The starting design is a nanobody modelled against a TNase-like domain-containing protein from Rhodospirillales. Every structure and outcome here is a computational prediction, untested by experiment.

Target sequence: MIDGDTIEIHGTRIRLFGIDAPEGRQLCKDASGKDYRCGQKAAFALADHIGAGTVSCDARDIDRYGRTVAVCHLGAEDLNAWMVAQGWAVAYRHYSKDYVQQEDTAKSAKLGVWAGSFEWPWDWRHNN

Starting nanobody: QVQLVESGGGLVQAGDSLRLACAASGITNPIYIFGWFRQAPGKEREYIARILSSSGKTYYADSVKGRYTISRDNAKNTAYLQMNSLKPEDTANYYCAAVVQVRETGVTIIEQYWGQGTQVTVSS

Backbone model:
Amino acid sequence: MIDGDTIEIHGTRIRLFGIDAPEGRQLCKDASGKDYRCGQKAAFALADHIGAGTVSCDARDIDRYGRTVAVCHLGAEDLNAWMVAQGWAVAYRHYSKDYVQQEDTAKSAKLGVWAGSFEWPWDWRHNN
Amino acid sequence: QVQLVESGGGLVQAGDSLRLACAASGITNPIYIFGWFRQAPGKEREYIARILSSSGKTYYADSVKGRYTISRDNAKNTAYLQMNSLKPEDTANYYCAAVVQVRETGVTIIEQYWGQGTQVTVSS
């Protein structure tokens, strides 16, 4: 487990397709306006959800950094969708609109990063 | 064991062409993606091109678009990189990557492999 949109399985680093999670050093603001390590929290949420379960990934691409890009499942559950639905990742619309509905749901329920305020992960990467 | 071996590199003059090959051996499962990357001394590895097995779709980095063509021969588990109009800036060690999917007991496991590289040197 490396961060909220990248996992390691059998020595292979896999980037979760169509989503973008806060970077490991990224801070967000909670509902009371206090800083918290939202990238770290996102990574822990995914790791805790997987637990000792077996993850199955279907490759979609290889990215500019040489990582396999995939949709991953825990049983029948789409983990990419789960991360967005919990508010620990945003839909990465530049690559796919598959997760926009999950994002809308998480935003309305004020889950994860939506409970406070945050910089979009791609903007944070550009500015830092 | 899966192994990727690049070949076809060498020393050429600016404006020349080269064709690289990436031969995969030990393959028992389909290769879903071939990719080419390069690394010049003191620089980060740079993405060059990729080809997706199911659609045959090809993609290229802007730095090589129009000059390089990626292709594959599925029967030989081999990818090719045709490099035309070579420039001194193309000098690098060229690496092949392959993404393989292994299905075991209802689970799909991704395995990604890299070759050891083939040197391309373009003199002016």

Numbering runs sequentially along each chain, without an antibody scheme. The nanobody sits mainly on the target's strands from Ser56 to Thr68 and the loop between them. CDR3 pairs its backbone with target Cys57 and reaches across to Thr68, while CDR1 and CDR2 meet target Asp61 and Ile62. The binder's framework residues Phe37, Tyr47 and Trp114 together cover target Ile62, Arg64 and Gly66. Each mutant is built on, and compared with, the best design so far, called the incumbent.

## Mutant 1: G106Y

Gly106 in CDR3 only grazes target Ser56. With tyrosine here, the design ranks worse. The ring finds no new partner, and although binder Phe37 gains target Arg64, binder Val107 loses target Thr54. A bulky side chain may shift the loop.

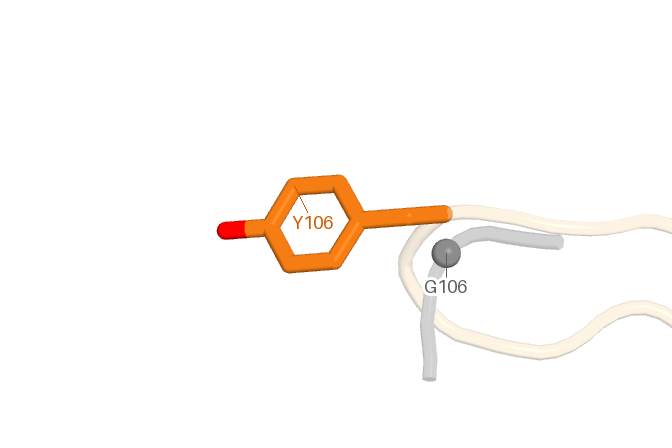
G106Y, with the old residue gray and the new one orange; target residues, blue in close-ups, are too distant to appear. Here and below, any dashes link polar atoms that lie close in one sampled model; the discussion ignores those that don't recur across predictions.

## Mutant 2: R50Y

Arg50 in CDR2 lies against target Asp61 and Ile62 and forms a salt bridge with the aspartate. Tyrosine is predicted to destabilize the complex greatly. No reliable binding arrangement emerges, plausibly because a rigid, neutral ring supplies neither arginine's charge nor its flexible reach.

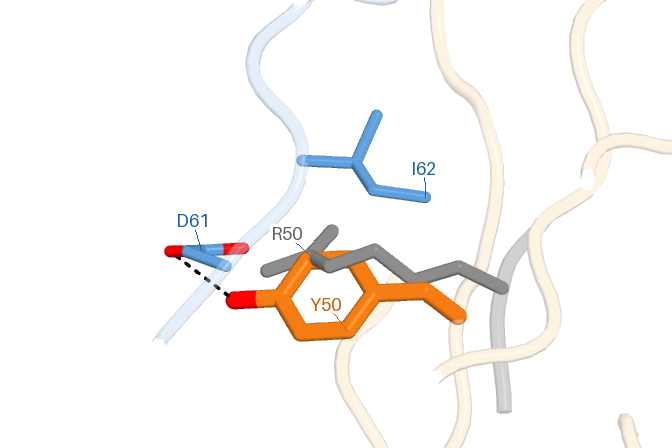
R50Y beside target Asp61 and Ile62.

## Mutant 3: E111N

Glu111 in CDR3 brushes target Thr12. The asparagine mutant underperforms in silico. Its amide makes only glancing contact with target His10 and Thr12, which does not explain the decline.

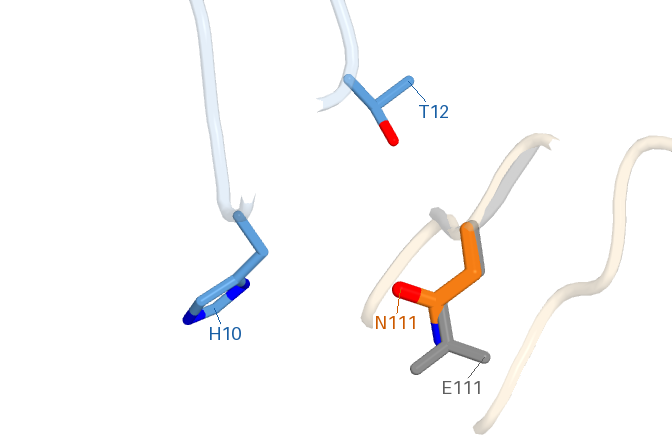
E111N with target His10 and Thr12.

## Mutant 4: T108N

Thr108 in CDR3 hydrogen-bonds through its backbone to target Ser56 and Cys57, and rests against the latter. T108N ranks better and becomes the incumbent. Asparagine keeps both backbone bonds and exchanges the packing for a hydrogen bond to target Asp58. Its amide probably suits the polar groups along this strand.

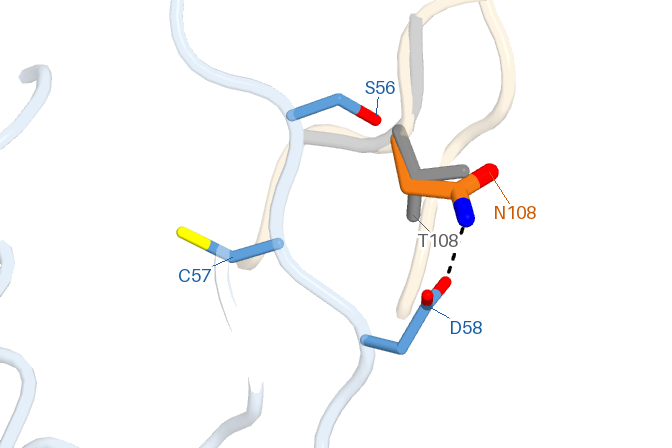
T108N alongside target Ser56, Cys57 and Asp58.

## Mutant 5: L52F

Leu52 in CDR2 scarcely reaches target Arg60 and Asp61. The phenylalanine mutant is predicted to bind more tightly and is carried forward. Its ring packs against target Asp61, while binder Tyr32 now lies on target Ala59 and Arg60 and hydrogen-bonds to the alanine's backbone. The broader side chain may help seat CDR1 and CDR2 together.

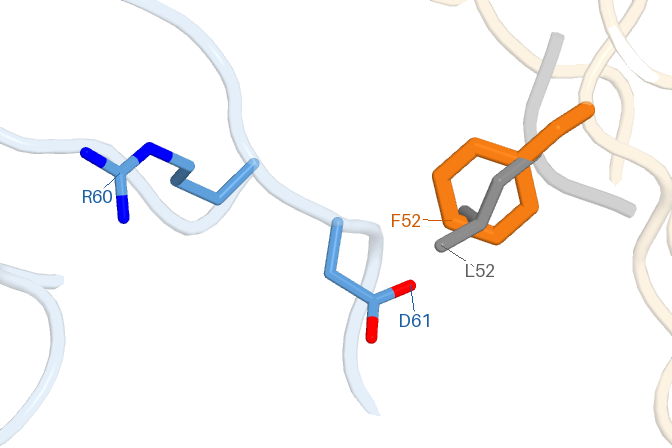
L52F near target Arg60 and Asp61.

## Mutant 6: Q101Y+N108L+I110H

In CDR3, Gln101 bonds to the backbone of target Ala59, Asn108 bonds along target Ser56 to Asp58, and Ile110 nestles among target Ile14, Cys57, Ala59 and Thr68. Replacing all three ranks far worse, leaving the binder's placement uncertain. Histidine may fit the largely nonpolar patch poorly, and two hydrogen-bonding amides disappear, but these effects cannot be separated.

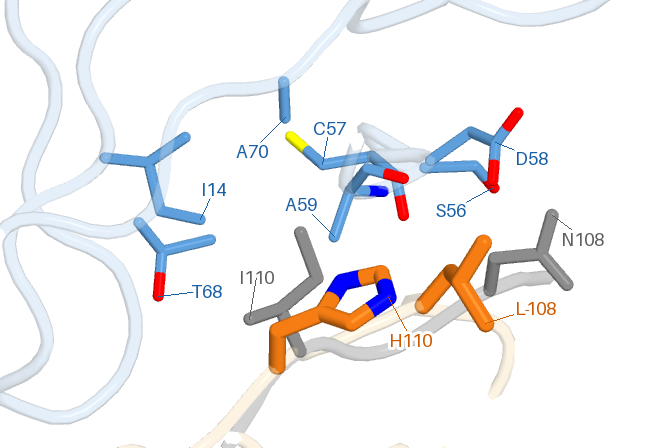
I110H and N108L with target residues including Ile14, Cys57, Asp58 and Thr68.

## Mutant 7: V102Y+E104R+I110V

Val102 and Glu104 in CDR3 have no lasting target contact, whereas Ile110 occupies the nonpolar patch just described. This combination outperforms the incumbent in silico and replaces it.

Binder Tyr102 and Arg104 still lack steady partners, and Val110 keeps target Cys57, Ala59 and Thr68 while releasing Ile14. Binder Gln101 gains packing on target Ala59. Binder Asn108 now lies against target Cys57 and makes a further hydrogen bond to its backbone. The smaller valine may let the loop settle closer, although the other mutations could also shape it.

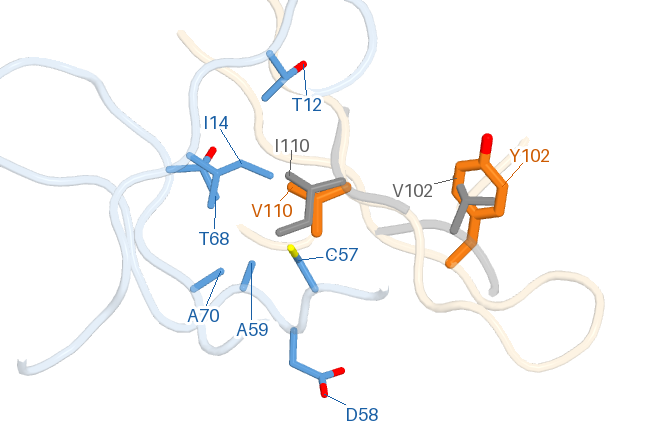
I110V and V102Y with target residues including Ile14, Cys57, Ala59 and Thr68.

## Mutant 8: Y32E+I33H+N108L

In CDR1, Tyr32 contacts target Ala59 and Arg60, and Ile33 contacts target Asp61; in CDR3, Asn108 bonds to target Ser56 and Cys57. Predicted binding is far weaker for this mutant, and no dependable pose is found. Glutamate near the target's aspartates could be unfavorable, as could losing the amide at 108, but neither change is isolated.

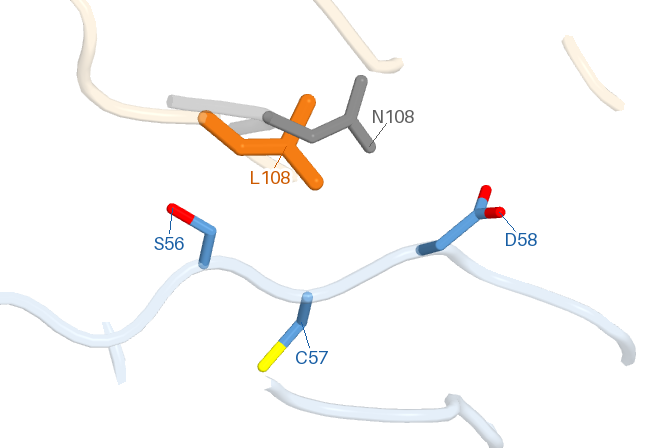
N108L beside target Ser56, Cys57 and Asp58.

## Mutant 9: R50Y+V99N+V110S

Binder Arg50 pairs with target Asp61, while CDR3's Val99 covers target Ile62 and its Val110 covers the patch around target Ala59. The mutant ranks far worse and cannot be placed with confidence. R50Y was already damaging alone, so any added cost of making the valine positions polar is unknown.

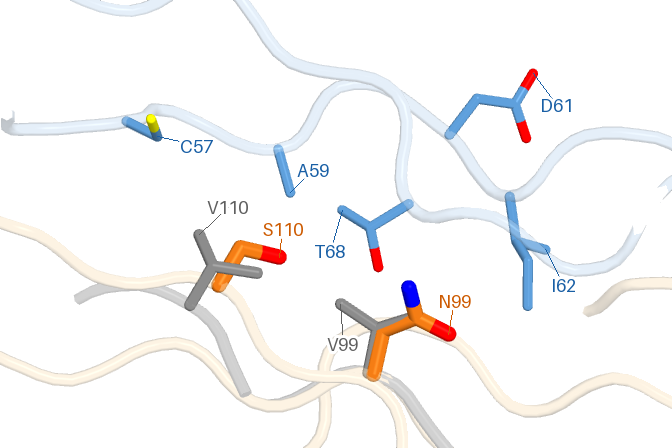
V110S and V99N, overlaid on the incumbent's pose, with target Cys57, Ala59, Asp61, Ile62 and Thr68.

## Mutant 10: P30A+Y32V+V107A

In CDR1, Pro30 has no steady partner and Tyr32 lies on target Ala59 and Arg60; CDR3's Val107 touches target Thr54 and Ser56. Shrinking all three leaves the ranking about level, and the incumbent stays. Binder Val32 only skims target Ala59, and binder Ala107 retains just target Ser56. A new hydrogen bond from binder Gln101 to target Asp58 may offset the lost contacts.

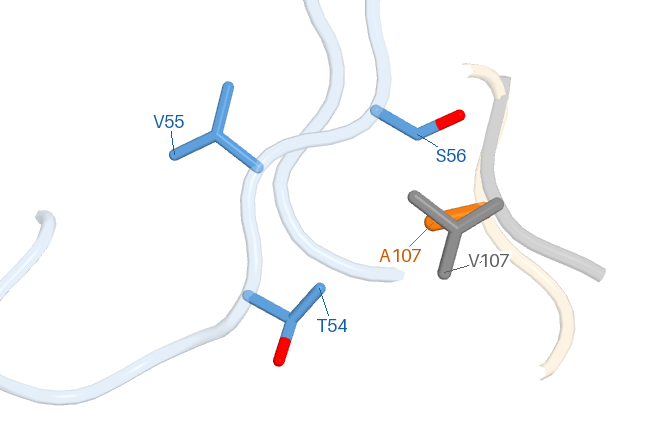
V107A with target Thr54, Val55 and Ser56.

## Mutant 11: F52I+V99G+V110K

Binder Phe52, Val99 and Val110 rest on target Asp61, Ile62 and the Ala59 patch, respectively. Together the mutations are predicted to destabilize the complex severely. With no trustworthy pose, the cause is conjecture: glycine removes packing surface, isoleucine replaces a broad ring, and lysine brings charge to a mostly nonpolar site.

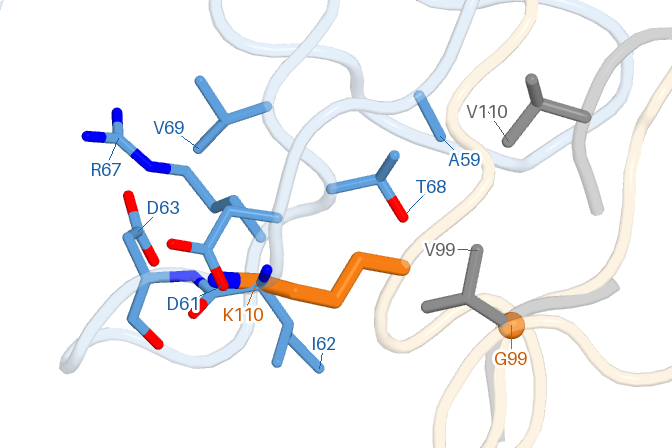
V110K and V99G, overlaid on the incumbent's pose, with target residues including Ala59, Ile62 and Thr68.

## Mutant 12: Y32W+I33V+F52Y

Binder Tyr32 packs against target Ala59 and Arg60 and bonds to the alanine's backbone, while binder Ile33 and Phe52 touch target Asp61. The mutant underperforms by a wide margin in silico.

Binder Trp32 spreads across target Ala59 to Asp61 without that bond, and binder Val33 touches target Ile62. Binder Tyr52 hydrogen-bonds to target Asp61, but binder positions 33, 50 and 52 all stop packing there. Conservative substitutions may thus add up to a poorer fit around one residue.

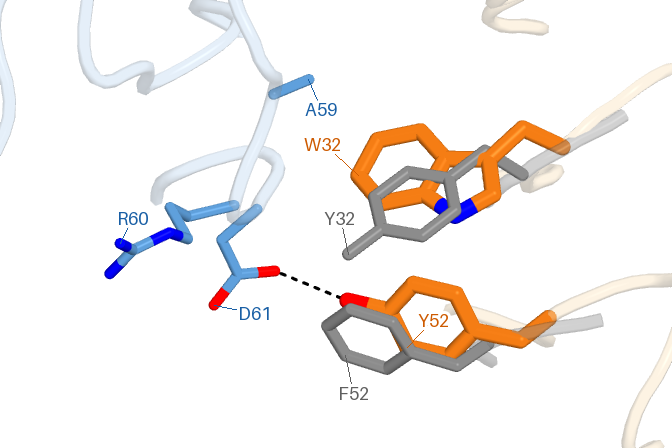
Y32W and F52Y with target Ala59, Arg60 and Asp61.

## Mutant 13: Y32V

Binder Tyr32, which contacts target Ala59 and Arg60, now changes alone. The ranking is essentially unchanged, and tyrosine is retained. Valine makes no steady target contact and some contacts elsewhere loosen, but binder Gln101 again bonds to target Asp58, perhaps compensating. A residue can look well engaged and still be replaceable.

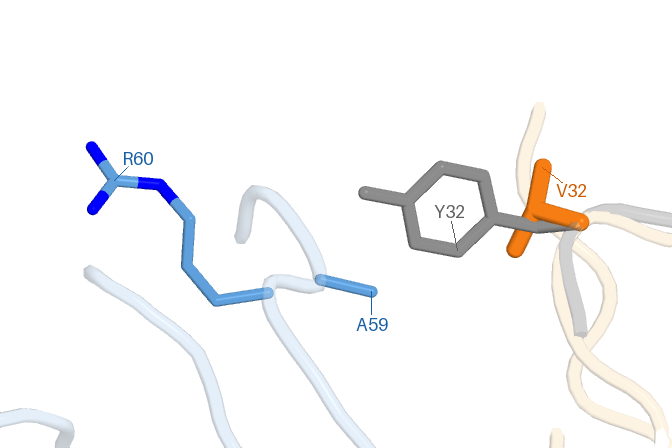
Y32V near target Ala59 and Arg60.

## Mutant 14: R50Q

Binder Arg50 packs against target Asp61 and Ile62 and pairs with the aspartate's charge. With glutamine, the nanobody is predicted to bind more weakly. The amide still touches target Asp61 and bonds to the backbone of target Ile62, but the salt bridge is gone. A neutral hydrogen bond appears to be an incomplete substitute.

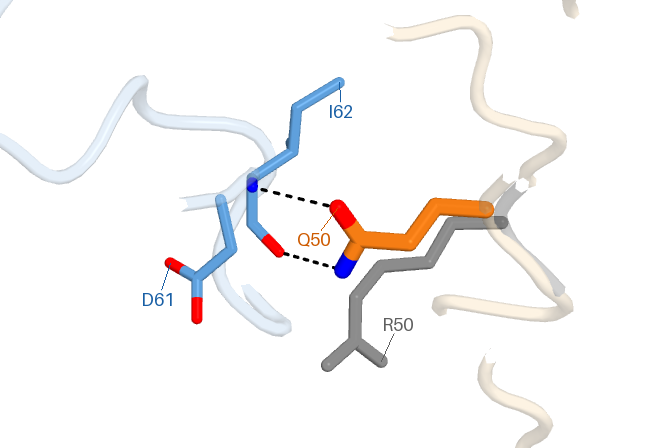
R50Q beside target Asp61 and Ile62.

## Mutant 15: G106S

Binder Gly106 sits just within reach of target Ser56. Serine ranks about the same and is not adopted. It keeps the same faint contact, suggesting that tyrosine's earlier cost came from its bulk more than from losing glycine.

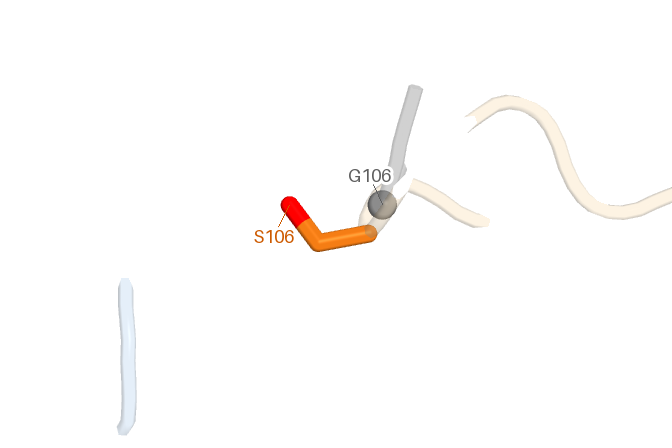
G106S, with no target residue near enough to draw.

## Mutant 16: F34Y

Phe34 in CDR1 has no persistent contact with the target. Tyrosine performs on a par in silico, so the incumbent stands. The added hydroxyl finds no target partner either, which probably explains the indifference.

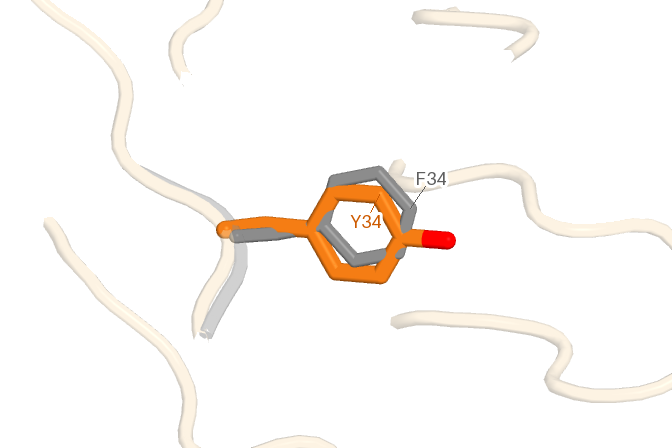
F34Y, shown without target residues.

## Mutant 17: Q112V

Gln112 in CDR3 hydrogen-bonds through its side chain to the backbones of target Gly66 and Thr68 and to that threonine's hydroxyl; its own backbone bonds to target Thr12. Q112V ranks worse. Valine merely brushes these residues, and the likely cost is the lost network, which a short nonpolar side chain cannot rebuild.

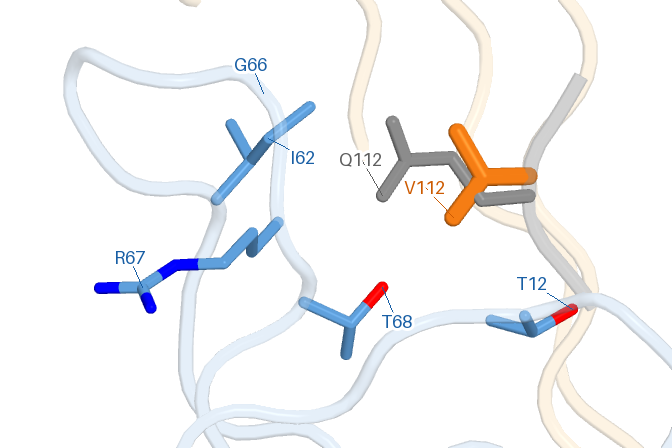
Q112V with target Thr12, Ile62, Gly66, Arg67 and Thr68.

## Mutant 18: Y32R+R50I+V107L

Binder Tyr32 meets target Ala59 and Arg60, binder Arg50 meets target Asp61 and Ile62, and binder Val107 meets target Thr54 and Ser56. The mutant is predicted to bind far more weakly.

Binder Arg32 gains a salt bridge to target Asp58 but approaches the like charge of target Arg60. Binder Ile50 touches target Asp61 without a salt bridge, while binder Leu107 keeps valine's partners. Losing Arg50 is a likely contributor, given the single mutants there, and repulsion may add to it.

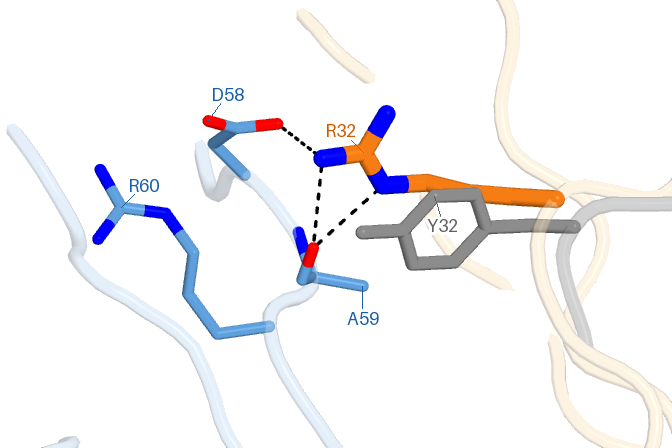
Y32R with target Asp58, Ala59 and Arg60.

## The resulting design

The best design is mutant 7, which carries L52F+V102Y+E104R+T108N+I110V and ranks far better than the start, with a confidently predicted interface.

Final nanobody: QVQLVESGGGLVQAGDSLRLACAASGITNPIYIFGWFRQAPGKEREYIARIFSSSGKTYYADSVKGRYTISRDNAKNTAYLQMNSLKPEDTANYYCAAVVQYRRTGVNIVEQYWGQGTQVTVSS

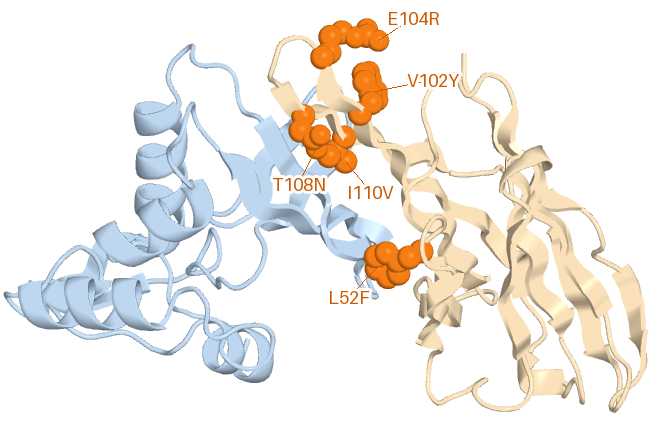
The final complex, with the target pale blue, the binder pale orange and side chains that differ from the start as orange spheres.

## What this target wants

The predictions favor a binder that follows the target strand from Ser56 to Ile62 and matches its changing chemistry. At target Asp61, they favor a positive arginine at binder position 50, supported by phenylalanine at 52. Along target Cys57 they favor backbone pairing with asparagine at binder position 108, and at target Gly66 and Thr68, a hydrogen-bonding glutamine at binder position 112. Compact nonpolar residues at binder positions 99 and 110 appear to suit target Ile62 and the Ala59 patch, though that evidence comes only from combined mutations.

The binder tolerates valine at 32, tyrosine at 34 and serine at 106 without predicted gain. The predictions argue against replacing its Arg50 or Gln112, adding a bulky ring at 106, placing asparagine at 111, or reshaping positions 32, 33 and 52 together. More tentatively, they disfavor leucine at 108 and polar or charged side chains at 110.